# Designing a nanobody against Stabilin-1

The target was a FAS1 domain of mouse Stabilin-1.

Target sequence: GPGLLQQLDSVPAFRLFGEQLKHHKLVAQIEAAKAYTIFVPTNHSLETQGNNSVLGIDTVRHHVILGEALSVEVLRKGGHRNSLLGPAHWLVFYNHSGQPEVNHMPLEGPLLEAPGSSLFGLSGIL

Starting nanobody, numbered sequentially: EVQLVESGGGLVQPGGSLRLSCAASGFTFSIYTMGWFRQAPGQEREFVALIRVGDDFTDYSDSAKGRFTISRDNAKNTVYLQMNSLKPEDTGVYFCAAQAYRRIRGVLSTSQYWGQGTQVTVSS

Predicted starting complex, target first:
């Protein structure tokens, strides 16, 4: 299937966060995993919440789960996962009347599920 | 000034029970999840249980399910971990954790805070 950069490039709303992944040289690490999930702050979310588009590497890592391509259905069941930042850095899933949330932030489109990769738009920064 | 204060640890025989408490204070922003991790000597800190403050959604590790219950005090930012049927494998330092929203220079983000830990020892 398409690589991570090609998937990000196909979604204009993911451009700014895609640039952060490239800036911090995380693309190769993520693509080397068998599967992955990324919660992608949309351009709108980044622009609305602040004037600093550059995120620290640990913040960027916190948006990434390696080892699983989660589905929206799994997110709606609730639970948690550890982010790429480390085993003590949880991402908590919640179903708010059908709308999935991660750490109290609603997912907002696009929501892309493919074999081995899930990219979910996010309304804020984790 | 943000503080998470754990209490309730101690020495207990296998099969016994303990109740841990964690009180949060000094937060000027919303706490939305609290929970517990534990760390045995020579091991990584591992998840035990969490509770969402607003709607009381809970989740547990496989080793805690059926034996541990997380709950909260409706009047304050305090959570409890009731630990029943304790086993030697439950021995470790139990850390309270809290997730809260924080606004830094106009950017809304989340932060995770830790207590100092309370020792639980399960031994004959």
């Amino acid at each position: 299937g398409p690589g991570l950069l090609q998937q990000l490039d196909s979604v204009p709303a993911f451009r700014l966060f895609g640039e952060q992944l490239k800036h911090h040289k995380l693309v190769a690490q993520i693509e080397a995993a068998k599967a992955y999930t990324i919660f992608v702050p949309t351009n709108h979310s980044l622009e609305t919440q602040g004037n600093n588009s550059v995120l620290g590497i640990d913040t960027v890592r916190h948006h990434v789960i390696l080892g699983e391509a989660l589905s929206v259905e799994v997110l709606r069941k609730g639970g948690h996962r550890n982010s790429l930042l480390g085993p003590a850095h949880w991402l908590v899933f919640y179903n708010h009347s059908g709308q999935p949330e991660v750490n109290h932030m609603p997912l907002e489109g696009p929501l892309l599920e493919a074999p081995g990769s899930s990219l979910f738009g996010l309304s804020g920064i984790l | 000034e943000v503080q998470l204060v754990e209490s309730g640890g101690g020495l207990v025989q296998p099969g016994g029970s303990l109740r841990l408490s964690c009180a949060a204070s000094g937060f000027t922003f919303s706490i939305y999840t609290m929970g517990w991790f534990r760390q045995a000597p020579g091991q990584e800190r591992e998840f035990v249980a969490l509770i969402r403050v607003g709607d009381d959604f809970t989740d547990y590790s496989d080793s805690a399910k059926g034996r541990f219950t997380i709950s909260r005090d409706n009047a304050k930012n305090t959570v409890y971990l009731q630990m029943n049927s304790l086993k030697p494998e439950d021995t470790g330092v139990y850390f309270c954790a809290a997730q809260a929203y924080r606004r830094i220079r106009g950017v809304l983000s989340t932060s995770q805070y830790w207590g100092q830990g309370t020792q639980v020892t399960v031994s004959s």

Every structure and binding effect described here was computed, not measured.

## Step 1: Y32T, L50R, D55Y, Q112M

Y32 lay against target H104, L50 against target V92, and Q112 hydrogen-bonded to target A88 and W90. D55 had no consistent partner. Computationally, the variant bound far less favorably than its parent, the starting design. It could not be placed reliably on the target, leaving no contacts to explain why.

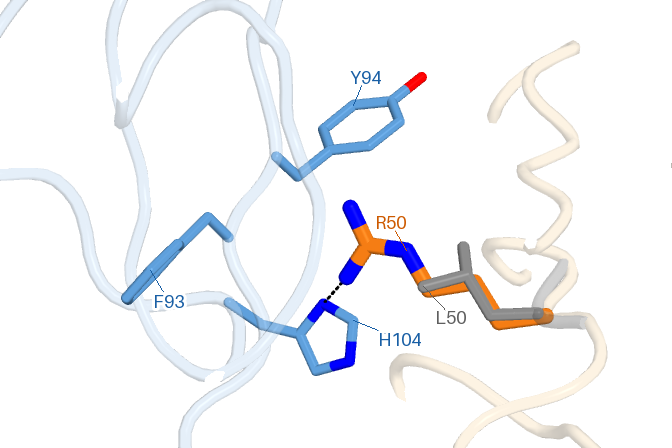
L50R near target F93, Y94 and H104, with the old side chain gray, the new one orange and target residues blue. Dashes in these pictures mark polar contacts in a single prediction; some don't hold up in repeat predictions, and the text doesn't count them.

## Step 2: Y32R, L50N, R52K, V107H

Y32 and L50 touched target H104 and V92, respectively. R52 met target Y94 and H104 and formed a salt bridge with E101, while V107 grazed target Q49. The prediction was that these replacements would probably weaken binding. The binder shifted, and N50 and K52 hydrogen-bonded to target H104, perhaps too little compensation for the lost salt bridge and Y94 contact.

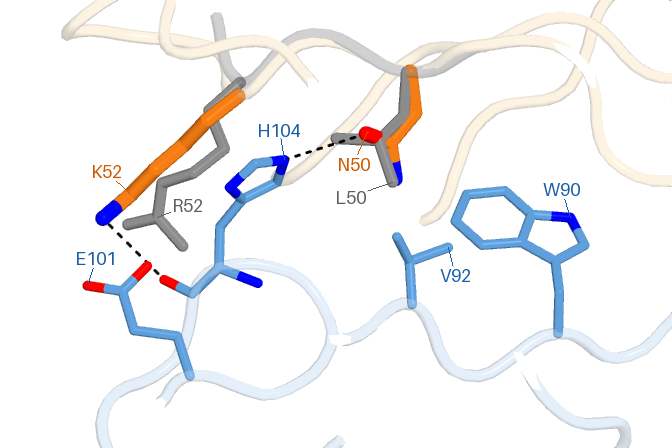
L50N and R52K near target W90, V92, E101 and H104.

## Step 3: Y32R, A97M, V107I, S109W

Y32 rested on target H104 and A97 on target W90. V107 brushed target Q49, and S109 lacked a regular contact. With these replacements, the binder was expected to bind less tightly. No trustworthy arrangement emerged, so the cause stayed open.

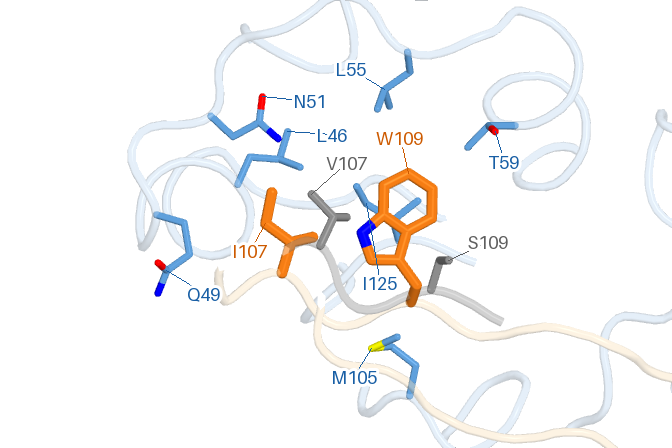
V107I and S109W near target Q49, M105 and I125.

## Step 4: Y32K, R52L, L108P, T110S

Y32 touched target H104, and R52 engaged target Y94, E101 and H104. In CDR3, L108 and T110 only skimmed the area around target M105. Applied to the parent, the set strongly favored predicted binding, and this design became the new parent.

P108 settled against target M105 and G124, its backbone hydrogen-bonding to that of I125. K32 added a backbone hydrogen bond to target H104, and L52 kept its packing without the salt bridge. Proline may have stiffened the loop in a useful shape, though no replacement was isolated.

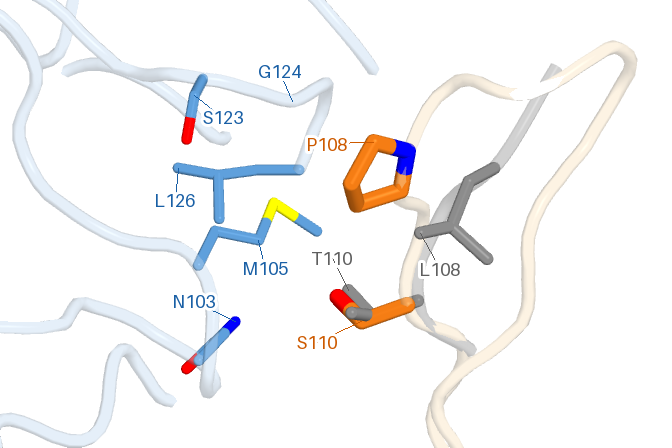
L108P and T110S near target N103, M105, G124 and L126.

## Step 5: T33N, R105N, V107Y, P108R

T33 contacted target W90 and H104, and R105 bonded to the target's Q49 backbone. V107 and P108 covered the target's S45–Q49 helix, M105, G124 and I125. In the calculation, this variant compared very unfavorably with the parent. N33 and N105 kept only glancing contacts, and R108 left target G124 but retained the backbone bond. Lost hydrogen bonds at 33 and 105 may have contributed.

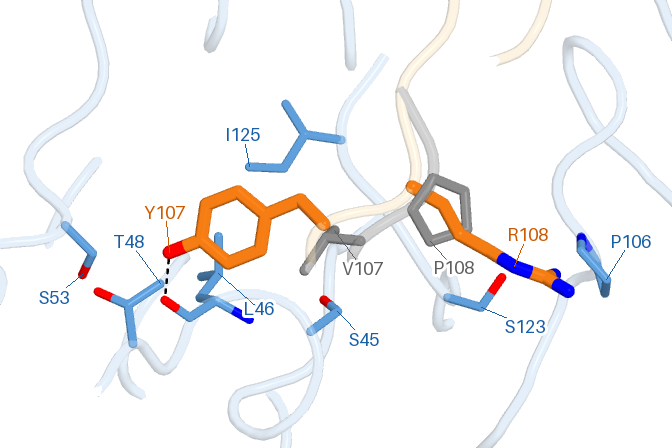
V107Y and P108R near target S45, L46, T48, P106 and I125.

## Step 6: K32Q, F57D, D59Y, P108N

K32 held target H104, F57 lay on target G78 and Y94, D59 bonded to target H80, and P108 met target M105, G124 and I125. Given these replacements, the binder was predicted to bind far worse. Its placement was uncertain, so blaming the loss of two nonpolar rings would be a guess.

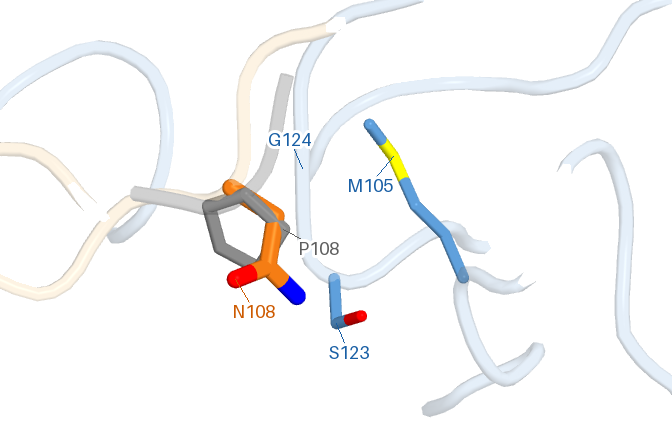
P108N near target M105, S123 and G124.

## Step 7: T33I, D56P, Q99T, S109V

T33 touched target W90 and bonded to H104, while Q99 bonded to target N103. D56 had no lasting contact, and S109 grazed target M105 and I125. With these replacements, the binder was expected to bind more tightly, and all four were carried forward.

I33 spread across target W90, V92 and N103, and T99 hydrogen-bonded to W90. P56 and V109 made only faint contacts. Isoleucine plausibly suited this largely nonpolar patch, but its share of the gain was untested.

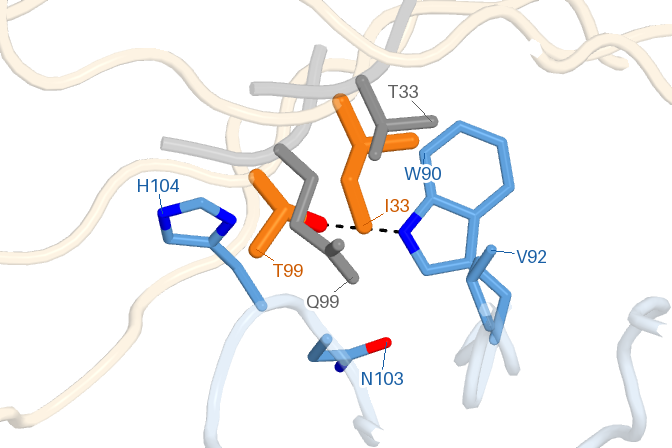
T33I and Q99T near target W90, V92, N103 and H104.

## Step 8: Y101V

Y101, in CDR3, leaned on target H104. Applied to the parent, Y101V favored modelled binding and was kept. Valine only brushed target N103, H104 and M105, while binder I104 gained a backbone hydrogen bond to target Q49. Removing the bulky ring may have let the loop settle better.

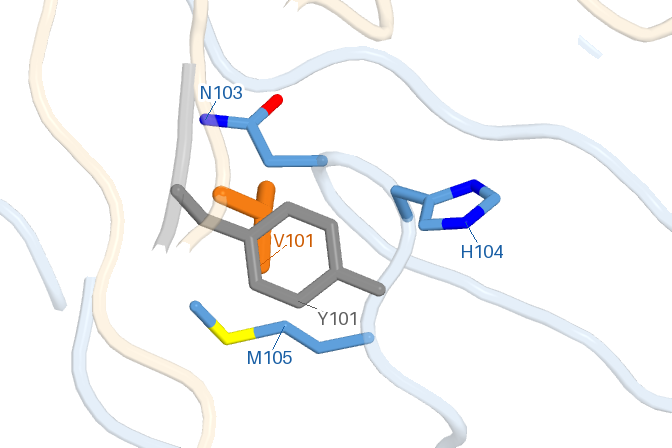
Y101V near target N103, H104 and M105.

## Step 9: T99Q, I104R, V107L, V109G

T99 bonded to target W90 and I104 to target Q49. V107 sat against target S45, T48, G124 and I125, while V109 made light contacts nearby. Computationally, the variant bound comparably to the parent, which was retained.

The binder moved, R104 lost contact, and L107 and G109 merely skimmed the surface. Q99 engaged target H89 and W90, and L52 gained target V92 and H104, possibly offsetting those losses.

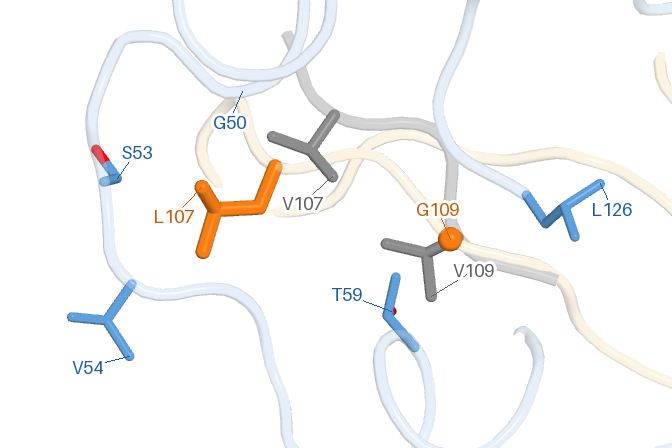
V107L and V109G near target G50, S53, V54, T59 and L126.

## Step 10: K32H, I33T, P56D, P108R

K32 touched target H104, I33 covered target W90, V92 and N103, P56 grazed target Y94, and P108 met target M105, G124 and I125. Given this set, the binder was expected to bind much worse. T33, D56 and R108 gained hydrogen bonds to target H104, Y94 and S123, respectively. These apparently could not make up for reduced packing at 32 and 33 and the loss of P108.

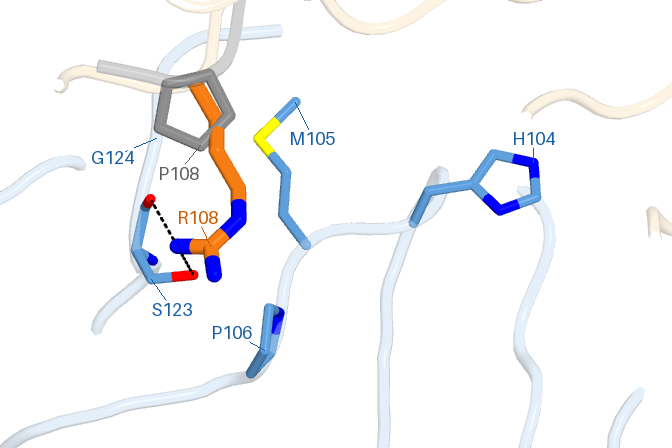
P108R near target M105, P106, S123 and G124.

## Step 11: L52I, V107L, S110P, Q112N

L52 touched target Y94, and V107 bridged the target's helix and G124–I125. S110 bonded backbone to backbone with target I125, and Q112 held target A88 and W90. With these replacements, predicted binding was far weaker.

Proline lacks a backbone NH, which could explain why P110 lost the bond. The shorter N112 lost its bond to target A88, and L107 packed only against the helix. I52 still touched target Y94.

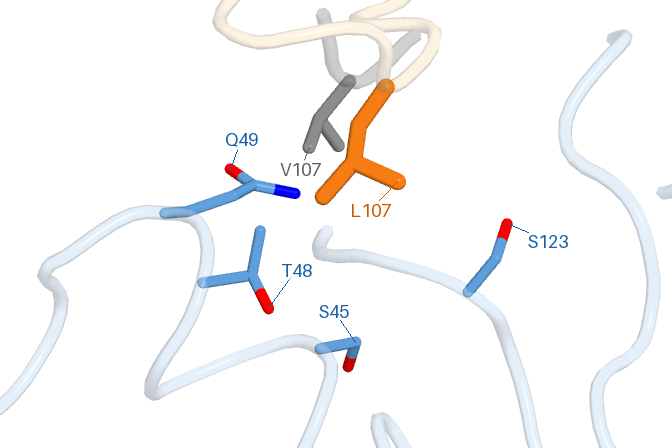
V107L near target S45, T48 and Q49.

## Step 12: V107L, P108S, V109G, Q112V

V107 and P108 gripped target G124 and I125, V109 brushed target M105, and Q112 held target A88 and W90. Applied to the parent, this set disfavored computed binding. The binder shifted, taking residues 107–109 toward target S53, V54 and T59, and V112 touched target A88 without the hydrogen bond. Serine and glycine may have made the loop too flexible.

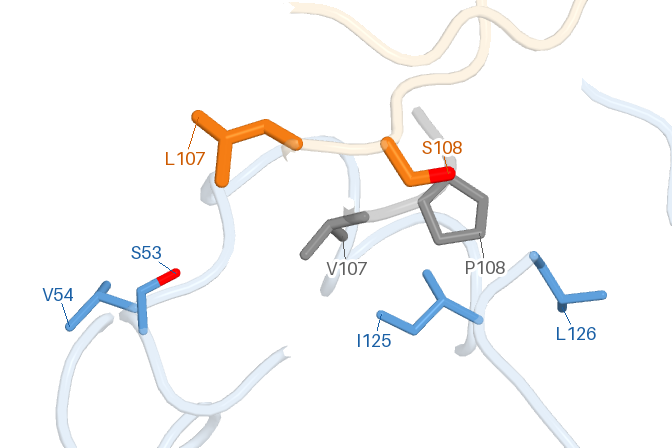
P108S and V107L near target S53, V54, I125 and L126.

## Step 13: L52I

L52, in CDR2, rested against target Y94. Computationally, the binder carrying L52I bound slightly less favorably than the parent. I52 kept that contact, but binder D55 switched its hydrogen bond from target H96 to Y94, and binder A97 left target W90. Branching closer to the backbone may have nudged the fit.

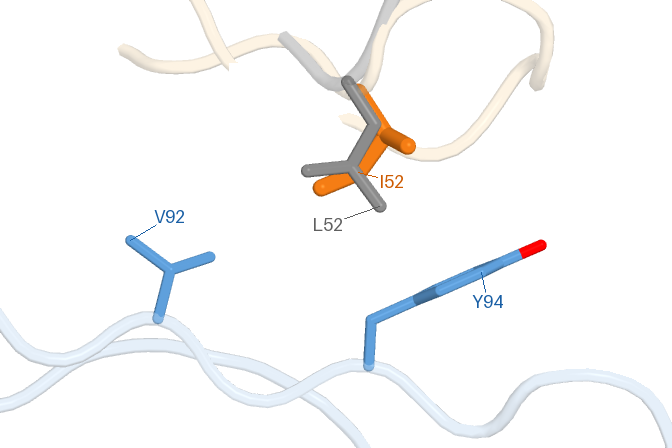
L52I near target V92 and Y94.

## Step 14: K32N, I33T, V101Y, V109G

K32 touched target H104, and I33 covered target W90, V92 and N103. V101 and V109 both grazed target M105. Given these replacements, the binder was predicted to bind far worse. N32 held target H104 and Y101 gained contacts around target N103, but T33 kept only target W90. Undoing Y101V and shrinking residue 33 were plausible causes.

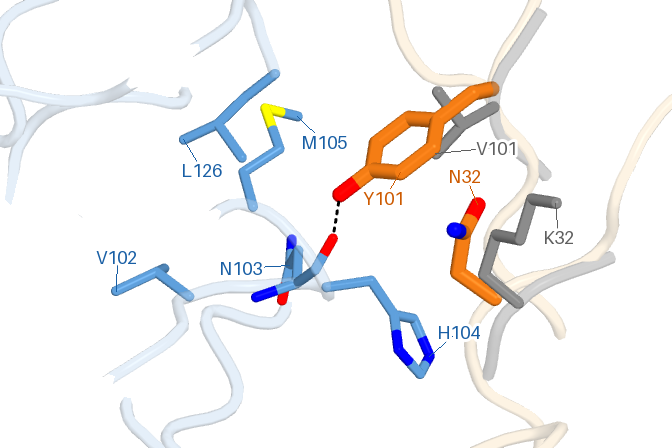
V101Y and K32N near target N103, H104, M105 and L126.

## Step 15: D55Y, D59Y, T99W, P108Y

D55, D59 and T99 hydrogen-bonded to target H96, H80 and W90, respectively, and P108 lay on target M105 and G124. With four aromatic replacements, the binder was expected to bind much less tightly. Every new ring found contacts, but those hydrogen bonds vanished, and I33 came off target W90 and V92, suggesting crowding.

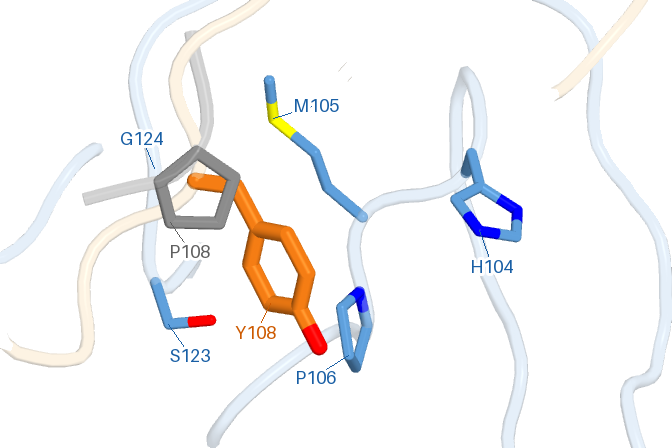
P108Y near target M105, P106, S123 and G124.

## Step 16: T99W

T99, early in CDR3, hydrogen-bonded to target W90. Applied alone to the parent, T99W strongly disfavored predicted binding. W99 lost that bond and lay on target V92 and N103, while I33 again lost target W90 and V92. The large ring probably displaced its neighbor, which could also explain much of step 15.

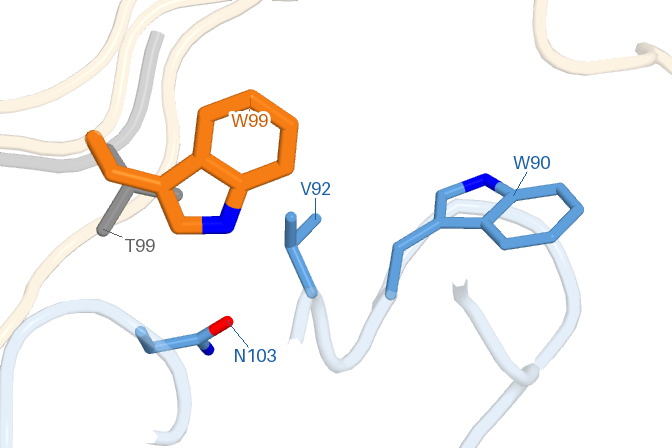
T99W near target W90, V92 and N103.

## The best design

The step 8 design finished best, with far better predicted binding than the start. It carried Y32K, T33I, R52L, D56P, Q99T, Y101V, L108P, S109V and T110S.

Final sequence: EVQLVESGGGLVQPGGSLRLSCAASGFTFSIKIMGWFRQAPGQEREFVALILVGDPFTDYSDSAKGRFTISRDNAKNTVYLQMNSLKPEDTGVYFCAATAVRRIRGVPVSSQYWGQGTQVTVSS

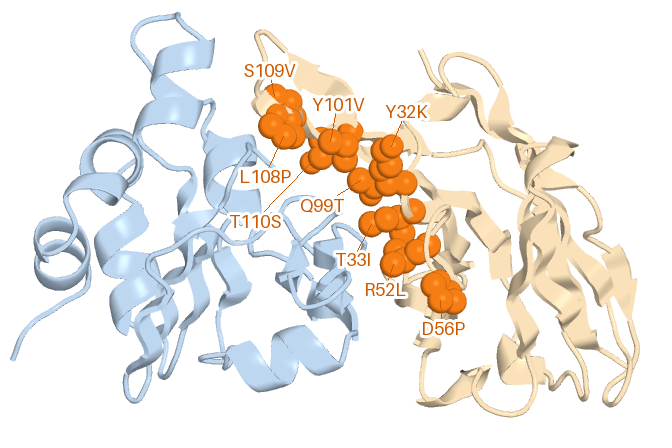
The final complex, with the target pale blue, the binder pale orange and changed side chains as orange spheres.

## What this target wants from a binder

The predictions favored nonpolar cover over target W90 and V92, supplied by binder I33, F37, F47, L50 and A97, with a small hydrogen-bonding threonine at 99. Valine beat tyrosine at 101, and leucine narrowly beat isoleucine at 52, against target Y94.

The favored design also laid CDR3 along target M105, G124 and I125, using compact nonpolar V107 and P108 and backbone hydrogen bonds from 108 and 110. Around the edge, K32 lay on target H104, and polar D55, D59 and Q112 bonded to target H96, H80 and A88. These positions changed only in groups, so their individual needs were less certain.

The predictions argued most directly against tryptophan at 99. Every set that removed I33, P108 or Q112 also fared worse, as did the one placing proline at 110. Extra bulk or new hydrogen bonds were generally a poor trade for existing close packing.